The binder, a nanobody, covered a surface of helices and loops near the N-terminus of its target, a DUF6415 family natural product biosynthesis protein from Streptomyces bambusae. This surface mixed charged and nonpolar side chains.

Target sequence: MCTQNDPHSAEELIERALVSYELMPSAEVIAGITDGLITQGRGLVPVVEGMRKEDRRIEGAVRDWERLVVGGPADHPLGNWSHCRGLARVVRTMLRATRGELPPYVPTAVSDLPMMSFSRWPTP

Starting nanobody: QVKLEESGGGLVQAGGSLRLSCAASGSTSSIGTMGWFRQAPGKEREFVADIGRSGRITYYADSVKGRFTIYRDNYKNTVYLQMNSLKPEDTAVYYCNAFDVLLDEVYWGQGTQVTVSS

Computed backbone of the complex, before any changes:
């Protein structure tokens, strides 16, 4: 679907969504950013699919993506902004994964164990 | 660390134009999004427009779309709001903001009054 504005890249949508929470824009802008992030995320999920088993952060991002898209925002005005920001964080992780820009997996001081068996990586 | 200084407000008749400026000084190298909010007496502060670091990506509230244009000069670290076809309901104090992407901090200016008479 085309709007009067040019489509924004994933980077541009992420940049606007992840400013300070207090810089919440109008409802129409939130909806536009949200739609753009959903579009971008739908394109990224197939690309990162093969990476999920190798990196807990990517697996977590894809699961959070599915939850956010299926569940939608909470039924409040701030719910739309929070949902938009959650989508942006997930899309950011997937985008960085496709570009090799996630930091290398660094195990905790305890041990170097297979990634898929631990939820020790901090989420945003 | 970052100081924002607005200018260009004033009194104008309906249908007229004003250009607001907001100059950022200090440690500005990690400033990303810059923009404008406004607050009319007795009302909540509301979003007007903002612009990304590149200067190419802009967002506008529906109430100002088509009449206001935001742009920035990254050499001068200054964001501008060109306001055309002004209406009495545009009367407000306009506040500039800037978001520092490294520190995750927002800075606000002191505000500049725009008054549109009918």
């Amino acid at each position: 679907m085309c709007t009067q504005n040019d489509p924004h890249s994933a980077e541009e949508l992420i940049e606007r969504a992840l400013v300070s929470y207090e810089l919440m824009p109008s409802a129409e802008v939130i909806a536009g950013i949200t739609d753009g992030l959903i579009t971008q995320g739908r394109g990224l999920v197939p690309v990162v699919e093969g990476m999920r088993k190798e990196d807990r952060r990517i697996e977590g991002a894809v699961r959070d993506w599915e939850r956010l898209v299926v569940g939608g925002p909470a039924d409040h005005p701030l719910g739309n902004w929070s949902h938009c920001r959650g989508l942006a964080r997930v899309v950011r992780t997937m985008l960085r994964a496709t570009r090799g820009e996630l930091p290398p997996y660094v195990p905790t001081a305890v041990s170097d164990l297979p990634m898929m068996s631990f939820s020790r990586w901090p989420t945003p | 660390q970052v100081k924002l200084e607005e200018s260009g407000g004033g009194l104008v008749q309906a249908g007229g134009s004003l250009r607001l400026s907001c100059a950022a000084s200090g440690s500005t190298s990690s400033i990303g999004t810059m923009g404008w909010f406004r607050q009319a007496p007795g009302k909540e502060r509301e979003f007007v427009a903002d612009i990304g670091r590149s200067g190419r990506i802009t967002y506008y509230a529906d109430s100002v779309k088509g009449r206001f244009t935001i742009y920035r000069d990254n050499y001068k670290n200054t964001v501008y709001l060109q306001m055309n076809s002004l209406k009495p309901e545009d009367t407000a104090v306009y506040y500039c903001n800037a978001f520092d992407v490294l520190l995750d901090e927002v800075y606000w200016g002191q505000g500049t009054q725009v008054t549109v008479s009918s």

Residues are numbered sequentially along each chain, not by an antibody scheme. The nanobody's CDR2 lay against the target's helical Glu12, Glu15, Arg16, Val29 and Ile33, while CDR3 and the framework met the loop running from Val19 to Ser26. All structures, and every verdict on whether a mutation helped, hurt or left binding unchanged, came from computation rather than measurement. Each trial mutated the running best and was compared with it.

## Trial 1: Leu102→Glu

Leu102→Glu, in the nanobody's CDR3, was predicted to stabilize the complex. Neither side chain made steady contact with the target, so the contacts did not explain the gain. The mutation was carried forward.

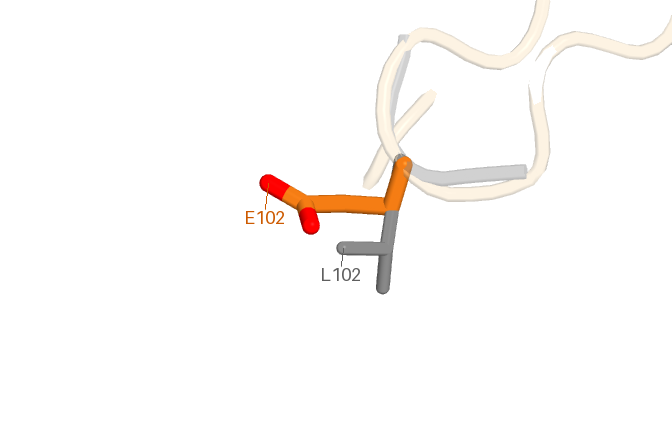
Leu102→Glu, with the old side chain in gray and the new in orange; target residues, blue in the close-ups, are too distant to appear here. Each close-up shows one of several predicted models, with close polar atoms joined by dashes; the text goes by what most predictions agree on, which may be fewer bonds.

## Trial 2: Asp50→Gln + Phe99→Met

The pair Asp50→Gln + Phe99→Met gave a large predicted loss, and the model could no longer place the nanobody with confidence. Asp50 in CDR2 had formed a salt bridge with the target's Arg16, and Phe99 in CDR3 had rested on target Val19 and Ser20. A negative charge and an aromatic ring were removed together, so their effects could not be separated here.

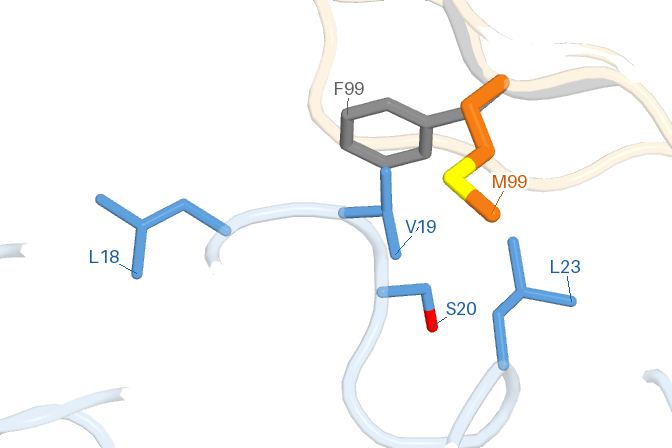
Phe99→Met, overlaid on the earlier pose near target Leu18, Val19, Ser20 and Leu23.

## Trial 3: Thr33→Ser + Glu105→Thr

With Thr33→Ser + Glu105→Thr, the nanobody was less likely to bind, by the model. Thr33 in CDR1 had packed against the target's Val19, which serine, a methyl group smaller, only grazed. The nanobody's Arg53 also lost its backbone hydrogen bond to target Glu15. Position 105 in CDR3 had no steady contact before or after, so looser packing at position 33 was a plausible but unproven cause.

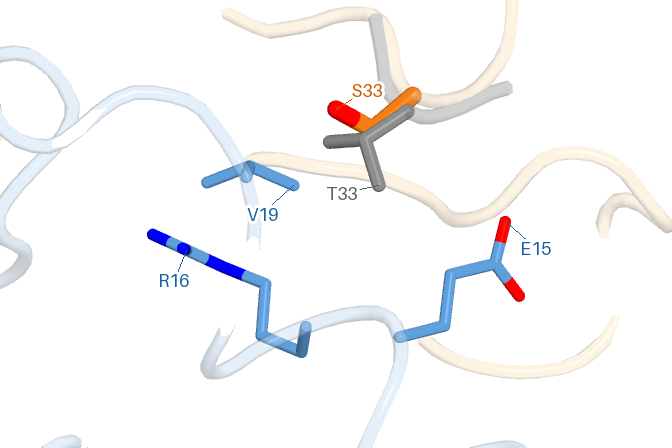
Thr33→Ser beside target Glu15, Arg16 and Val19.

## Trial 4: Asp50→Gln

Asp50→Gln alone was predicted to destabilize the complex severely, leaving no reliable binding mode. Glutamine can form hydrogen bonds, but it is longer than aspartate and has no charge to pair with the target's Arg16, which suggested that the salt bridge mattered. This mutation was enough to account for the loss in trial 2, leaving the effect of Met99 unknown.

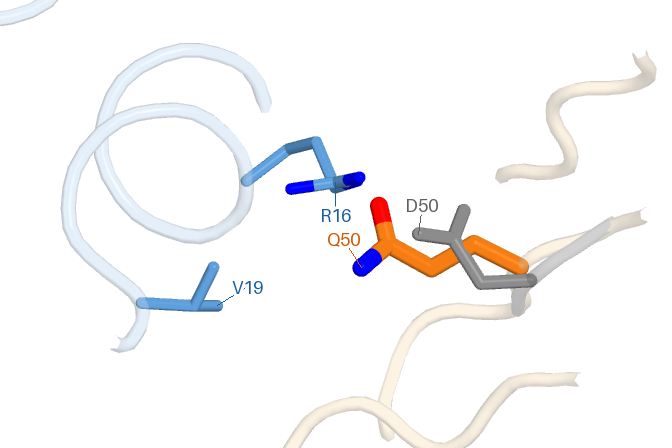
Asp50→Gln, overlaid on the earlier pose near target Arg16 and Val19.

## Trial 5: Tyr59→Leu

Tyr59→Leu in CDR2 produced a large predicted loss. The tyrosine had lain against the target's His8, Arg16, Val29 and Ile33, whereas the variant had no dependable placement. Leucine is nonpolar but smaller, and probably could not cover this broad patch as a flat ring did.

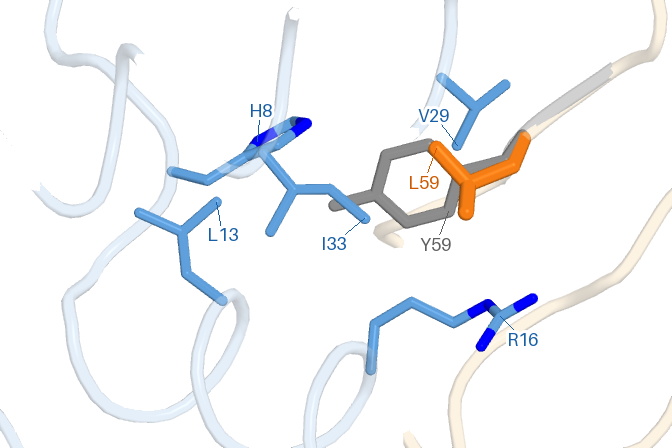
Tyr59→Leu, overlaid on the earlier pose among target His8, Leu13, Arg16, Val29 and Ile33.

## Trial 6: Asn97→Gly

Asn97→Gly in CDR3 made the nanobody far less likely to bind, by the model, and its position on the target became uncertain. Asn97 had packed against target Leu23, as had the nanobody's Phe37, Val106 and Trp108. Glycine may have left a gap in this cradle or made the base of CDR3 too flexible.

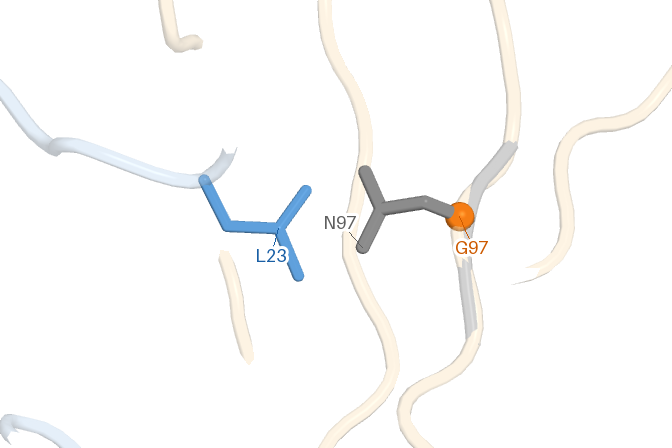
Asn97→Gly, overlaid on the earlier pose next to target Leu23.

## Trial 7: Phe99→Ile

For Phe99→Ile, the predicted loss was large, and no convincing arrangement of the complex emerged. Phenylalanine had covered the target's loop at Val19 and Ser20. Isoleucine is also hydrophobic, so the result pointed to shape: a shorter, branched side chain probably lacked the reach and flat face of the ring.

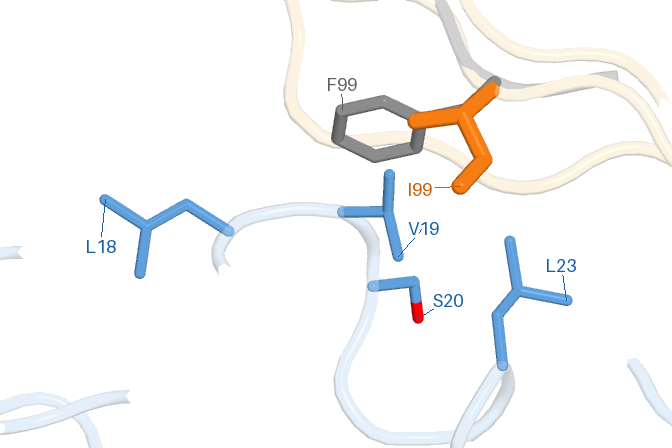
Phe99→Ile, overlaid on the earlier pose near target Leu18, Val19, Ser20 and Leu23.

## Trial 8: Gly52→Leu

Gly52→Leu in CDR2 brought a predicted gain. Glycine had only brushed the target's Glu15, whereas leucine packed against Glu12, Glu15 and Arg16. These helical residues are charged at their tips but have nonpolar stems, and leucine appeared to fill vacant space against them. It joined Glu102 in the running best.

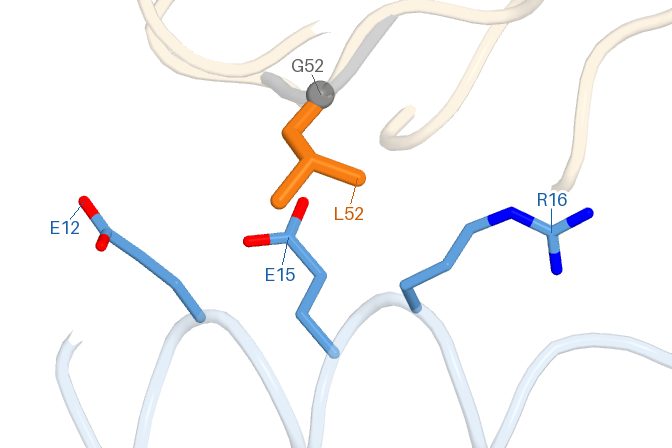
Gly52→Leu against target Glu12, Glu15 and Arg16.

## Trial 9: Thr33→Asn

Thr33→Asn was predicted to destabilize the complex greatly. In the running best, this threonine made only light contact with the target's Glu15, Arg16 and Val19, yet the variant could not be placed reliably. Such slight contacts explained little, although a larger, more polar amide may have fitted poorly beside Val19.

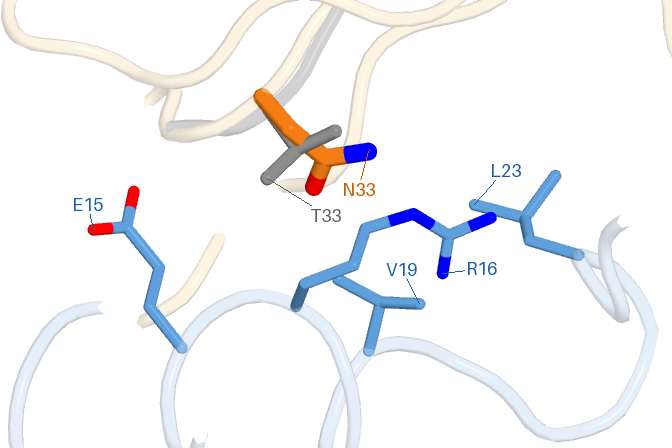
Thr33→Asn, overlaid on the earlier pose near target Glu15, Arg16, Val19 and Leu23.

## Trial 10: Tyr59→Trp

Tyr59→Trp left predicted binding essentially unchanged. Tryptophan covered the same target residues as tyrosine (His8, Arg16, Val29 and Ile33), while the nanobody's Arg56 lost a salt bridge to target Glu12. Set beside the leucine result, this suggested that the patch needed an aromatic ring but accepted either of these. The running best kept tyrosine.

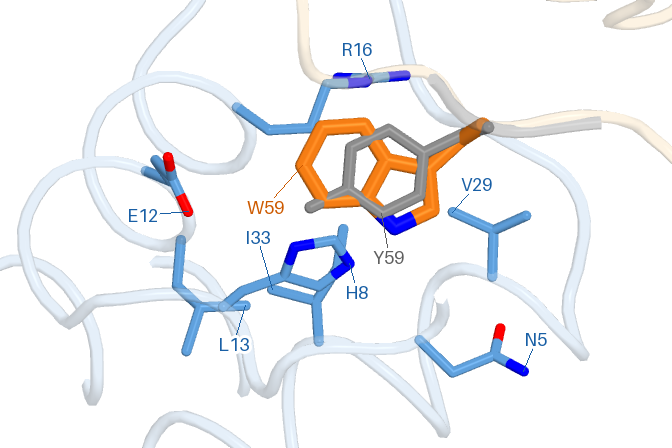
Tyr59→Trp among target residues including His8, Arg16, Val29 and Ile33.

## Trial 11: Asp50→Ile

A large predicted loss followed Asp50→Ile, and the model settled on no trustworthy complex. Isoleucine could offer the target's Arg16 nonpolar packing but no salt bridge. With both a polar and a nonpolar neutral replacement faring badly, the negative charge was the likeliest requirement.

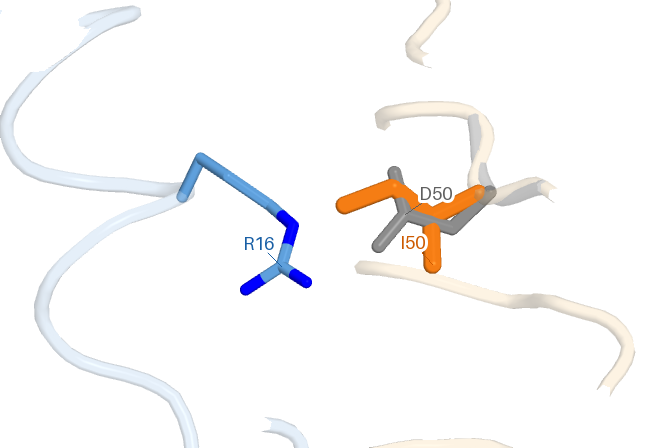
Asp50→Ile, overlaid on the earlier pose next to target Arg16.

## Trial 12: Leu52→Lys

The Leu52→Lys variant was much less likely to bind, by the model, and lacked a well-defined placement. Leucine had nestled against the target's Glu12, Glu15 and Arg16. Lysine might in principle pair with the glutamates, but it would also bring a positive charge near Arg16 and give up leucine's compact nonpolar shape.

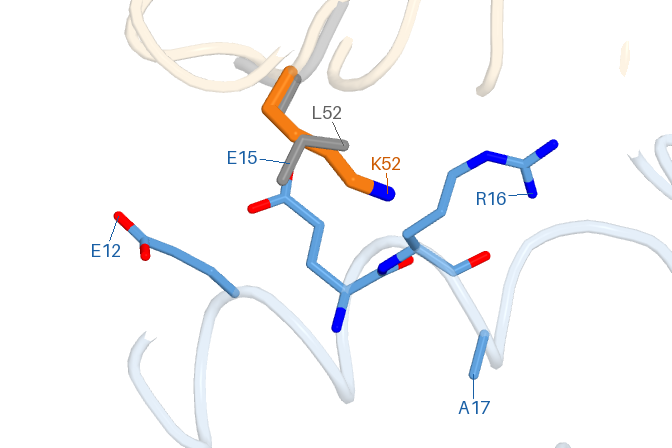
Leu52→Lys, overlaid on the earlier pose near target Glu12, Glu15, Arg16 and Ala17.

## Trial 13: Thr33→Trp

Thr33→Trp gave a steep predicted loss, with no credible binding mode. The bulky indole probably had no room where threonine had lightly touched the target's Glu15, Arg16 and Val19. Together with the serine and asparagine variants, this suggested a narrow tolerance for size and shape.

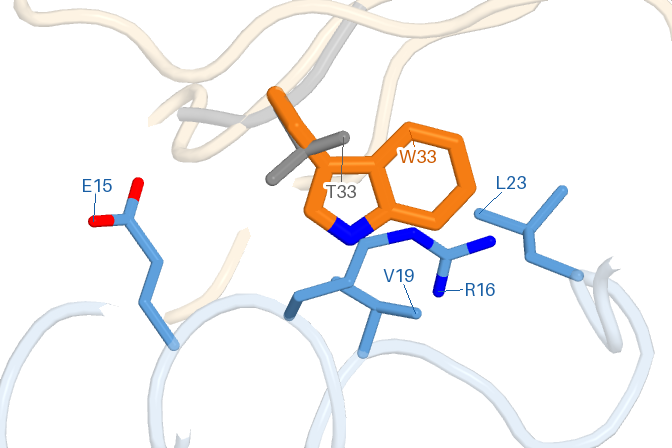
Thr33→Trp, overlaid on the earlier pose near target Glu15, Arg16, Val19 and Leu23.

## Trial 14: Leu52→Glu

Leu52→Glu was predicted to destabilize the complex sharply, and the nanobody's placement became unreliable. Glutamate would put a negative charge against the target's Glu12 and Glu15, whatever it offered Arg16. Since either charge fared badly where glycine had been tolerated, the cost of burying a charge was a likelier explanation than lost packing alone.

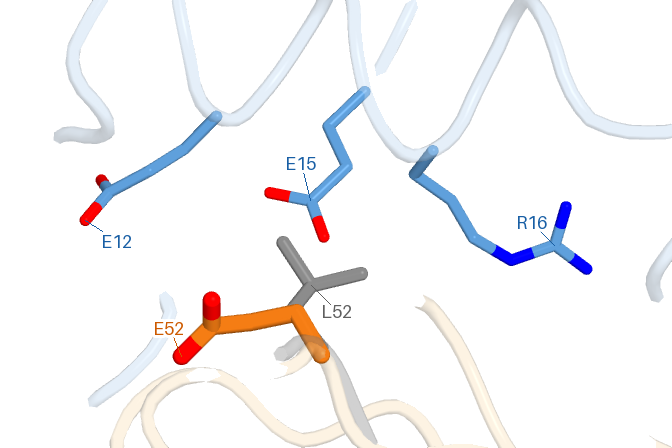
Leu52→Glu, overlaid on the earlier pose near target Glu12, Glu15 and Arg16.

## Trial 15: Arg56→Lys + Ile57→Met

Together, Arg56→Lys + Ile57→Met in CDR2 gave a predicted loss. Arg56 had formed a salt bridge with the target's Glu12, but lysine, despite having the same charge, made no steady contact. Methionine kept isoleucine's packing on Glu12 but not on target His8. Either mutation could have been responsible, though the same salt bridge had disappeared in trial 10 at no net predicted cost.

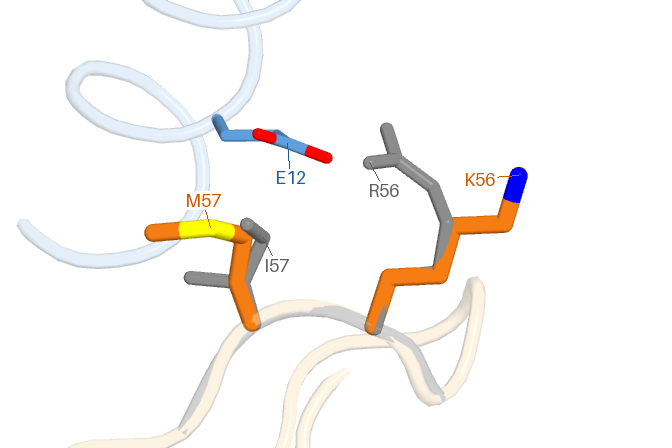
Arg56→Lys + Ile57→Met near target Glu12, with the old nanobody overlaid on the new pose.

## Trial 16: Leu52→Met + Arg53→His

Leu52→Met + Arg53→His in CDR2 left the nanobody far less likely to bind, by the model, with no secure position on the target. Leu52 had packed on target Glu12, Glu15 and Arg16, and Arg53 had made a backbone hydrogen bond to Glu15. Methionine stayed nonpolar but changed shape, while histidine gave up arginine's length and most of its charge near an acidic surface. Neither was tested alone.

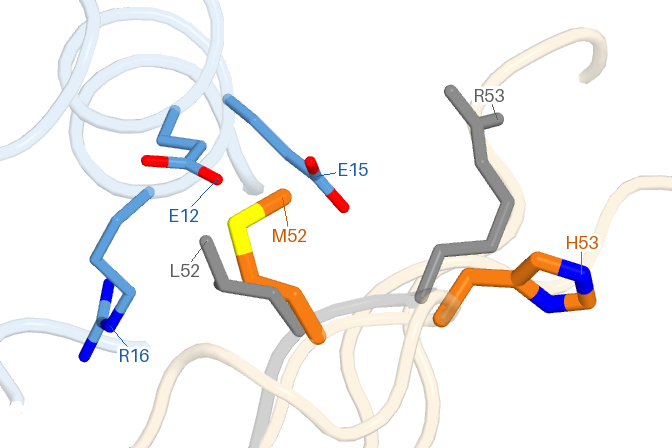
Leu52→Met + Arg53→His, overlaid on the earlier pose near target Glu12, Glu15 and Arg16.

## Trial 17: Ile57→Ser + Leu103→Lys

Combining Ile57→Ser + Leu103→Lys caused a large predicted loss and left the binding mode unresolved. Ile57 had packed against the target's His8 and Glu12, where serine would offer a small, polar surface. Leu103 in CDR3 had no steady target contact, but lysine could have altered the loop's shape or electrostatics, so the loss could not be assigned to either.

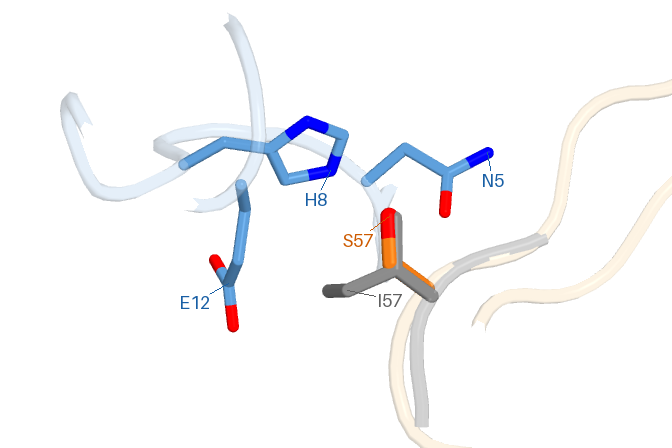
Ile57→Ser, overlaid on the earlier pose near target Asn5, His8 and Glu12.

## Trial 18: Ile57→Ala + Tyr59→Trp

Ile57→Ala + Tyr59→Trp was predicted to stabilize the complex. Alanine still packed on the target's Glu12 but no longer on His8, and tryptophan retained tyrosine's contacts with His8, Arg16, Val29 and Ile33. The nanobody's Thr58 gained a backbone hydrogen bond to target His8. Meanwhile, its Phe47 and Val106 lost contact with target Ser26 and Ser20, respectively, and Arg53 lost its backbone hydrogen bond to Glu15.

Because Tyr59→Trp alone had been neutral, the gain probably came from alanine or from the combination. A smaller residue at position 57 may have made room for the indole or let the backbone approach His8. Both mutations were kept.

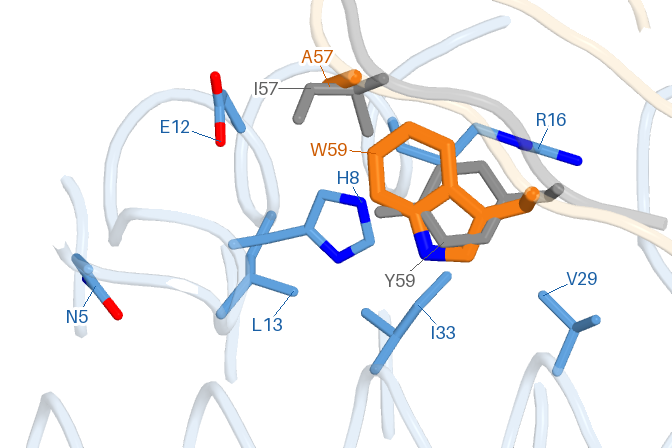
Ile57→Ala + Tyr59→Trp among target residues including His8, Glu12, Arg16, Val29 and Ile33.

## The final design

The best design overall came from trial 18 and carried Gly52→Leu + Ile57→Ala + Tyr59→Trp + Leu102→Glu. Its interface was modelled with confidence, and by the model it was far more likely to bind than the starting nanobody.

Final nanobody: QVKLEESGGGLVQAGGSLRLSCAASGSTSSIGTMGWFRQAPGKEREFVADILRSGRATWYADSVKGRFTIYRDNYKNTVYLQMNSLKPEDTAVYYCNAFDVELDEVYWGQGTQVTVSS

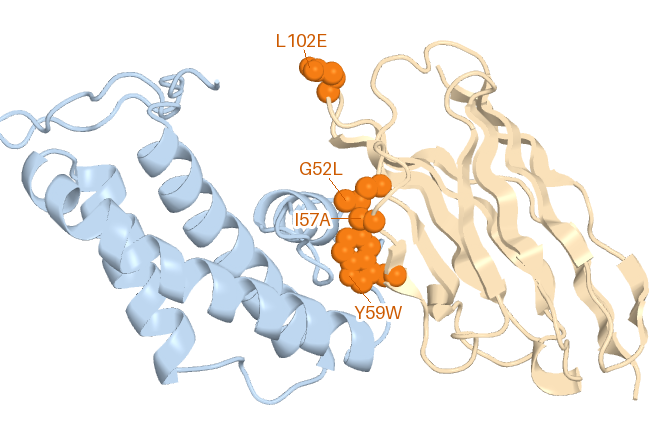
The whole final complex, with the target in pale blue, the nanobody in pale orange and side chains that differ from the start as orange spheres.

## What the target wants from a binder

On the helical side, the predictions favored surrounding the target's Arg16 with complementary side chains: a negatively charged aspartate at nanobody position 50, a nonpolar leucine at 52 that also met Glu12 and Glu15, and tyrosine or tryptophan at 59 that also covered His8, Val29 and Ile33. Alanine at 57 was favored alongside Trp59.

Along the target's loop, they favored the nanobody's compact Thr33 against Val19, its aromatic Phe99 over Val19 and Ser20, and Asn97 against Leu23. Nanobody Phe37, Val106 and Trp108 also enclosed Leu23, with Trp108 hydrogen-bonding to Glu22, but were never varied. Glu102 was preferred to leucine without any contact to explain why.

The predictions argued against removing the charge at nanobody position 50, adding either charge at 52, swapping the rings at 59 or 99 for branched aliphatic side chains, enlarging Thr33, or reducing Asn97 to glycine.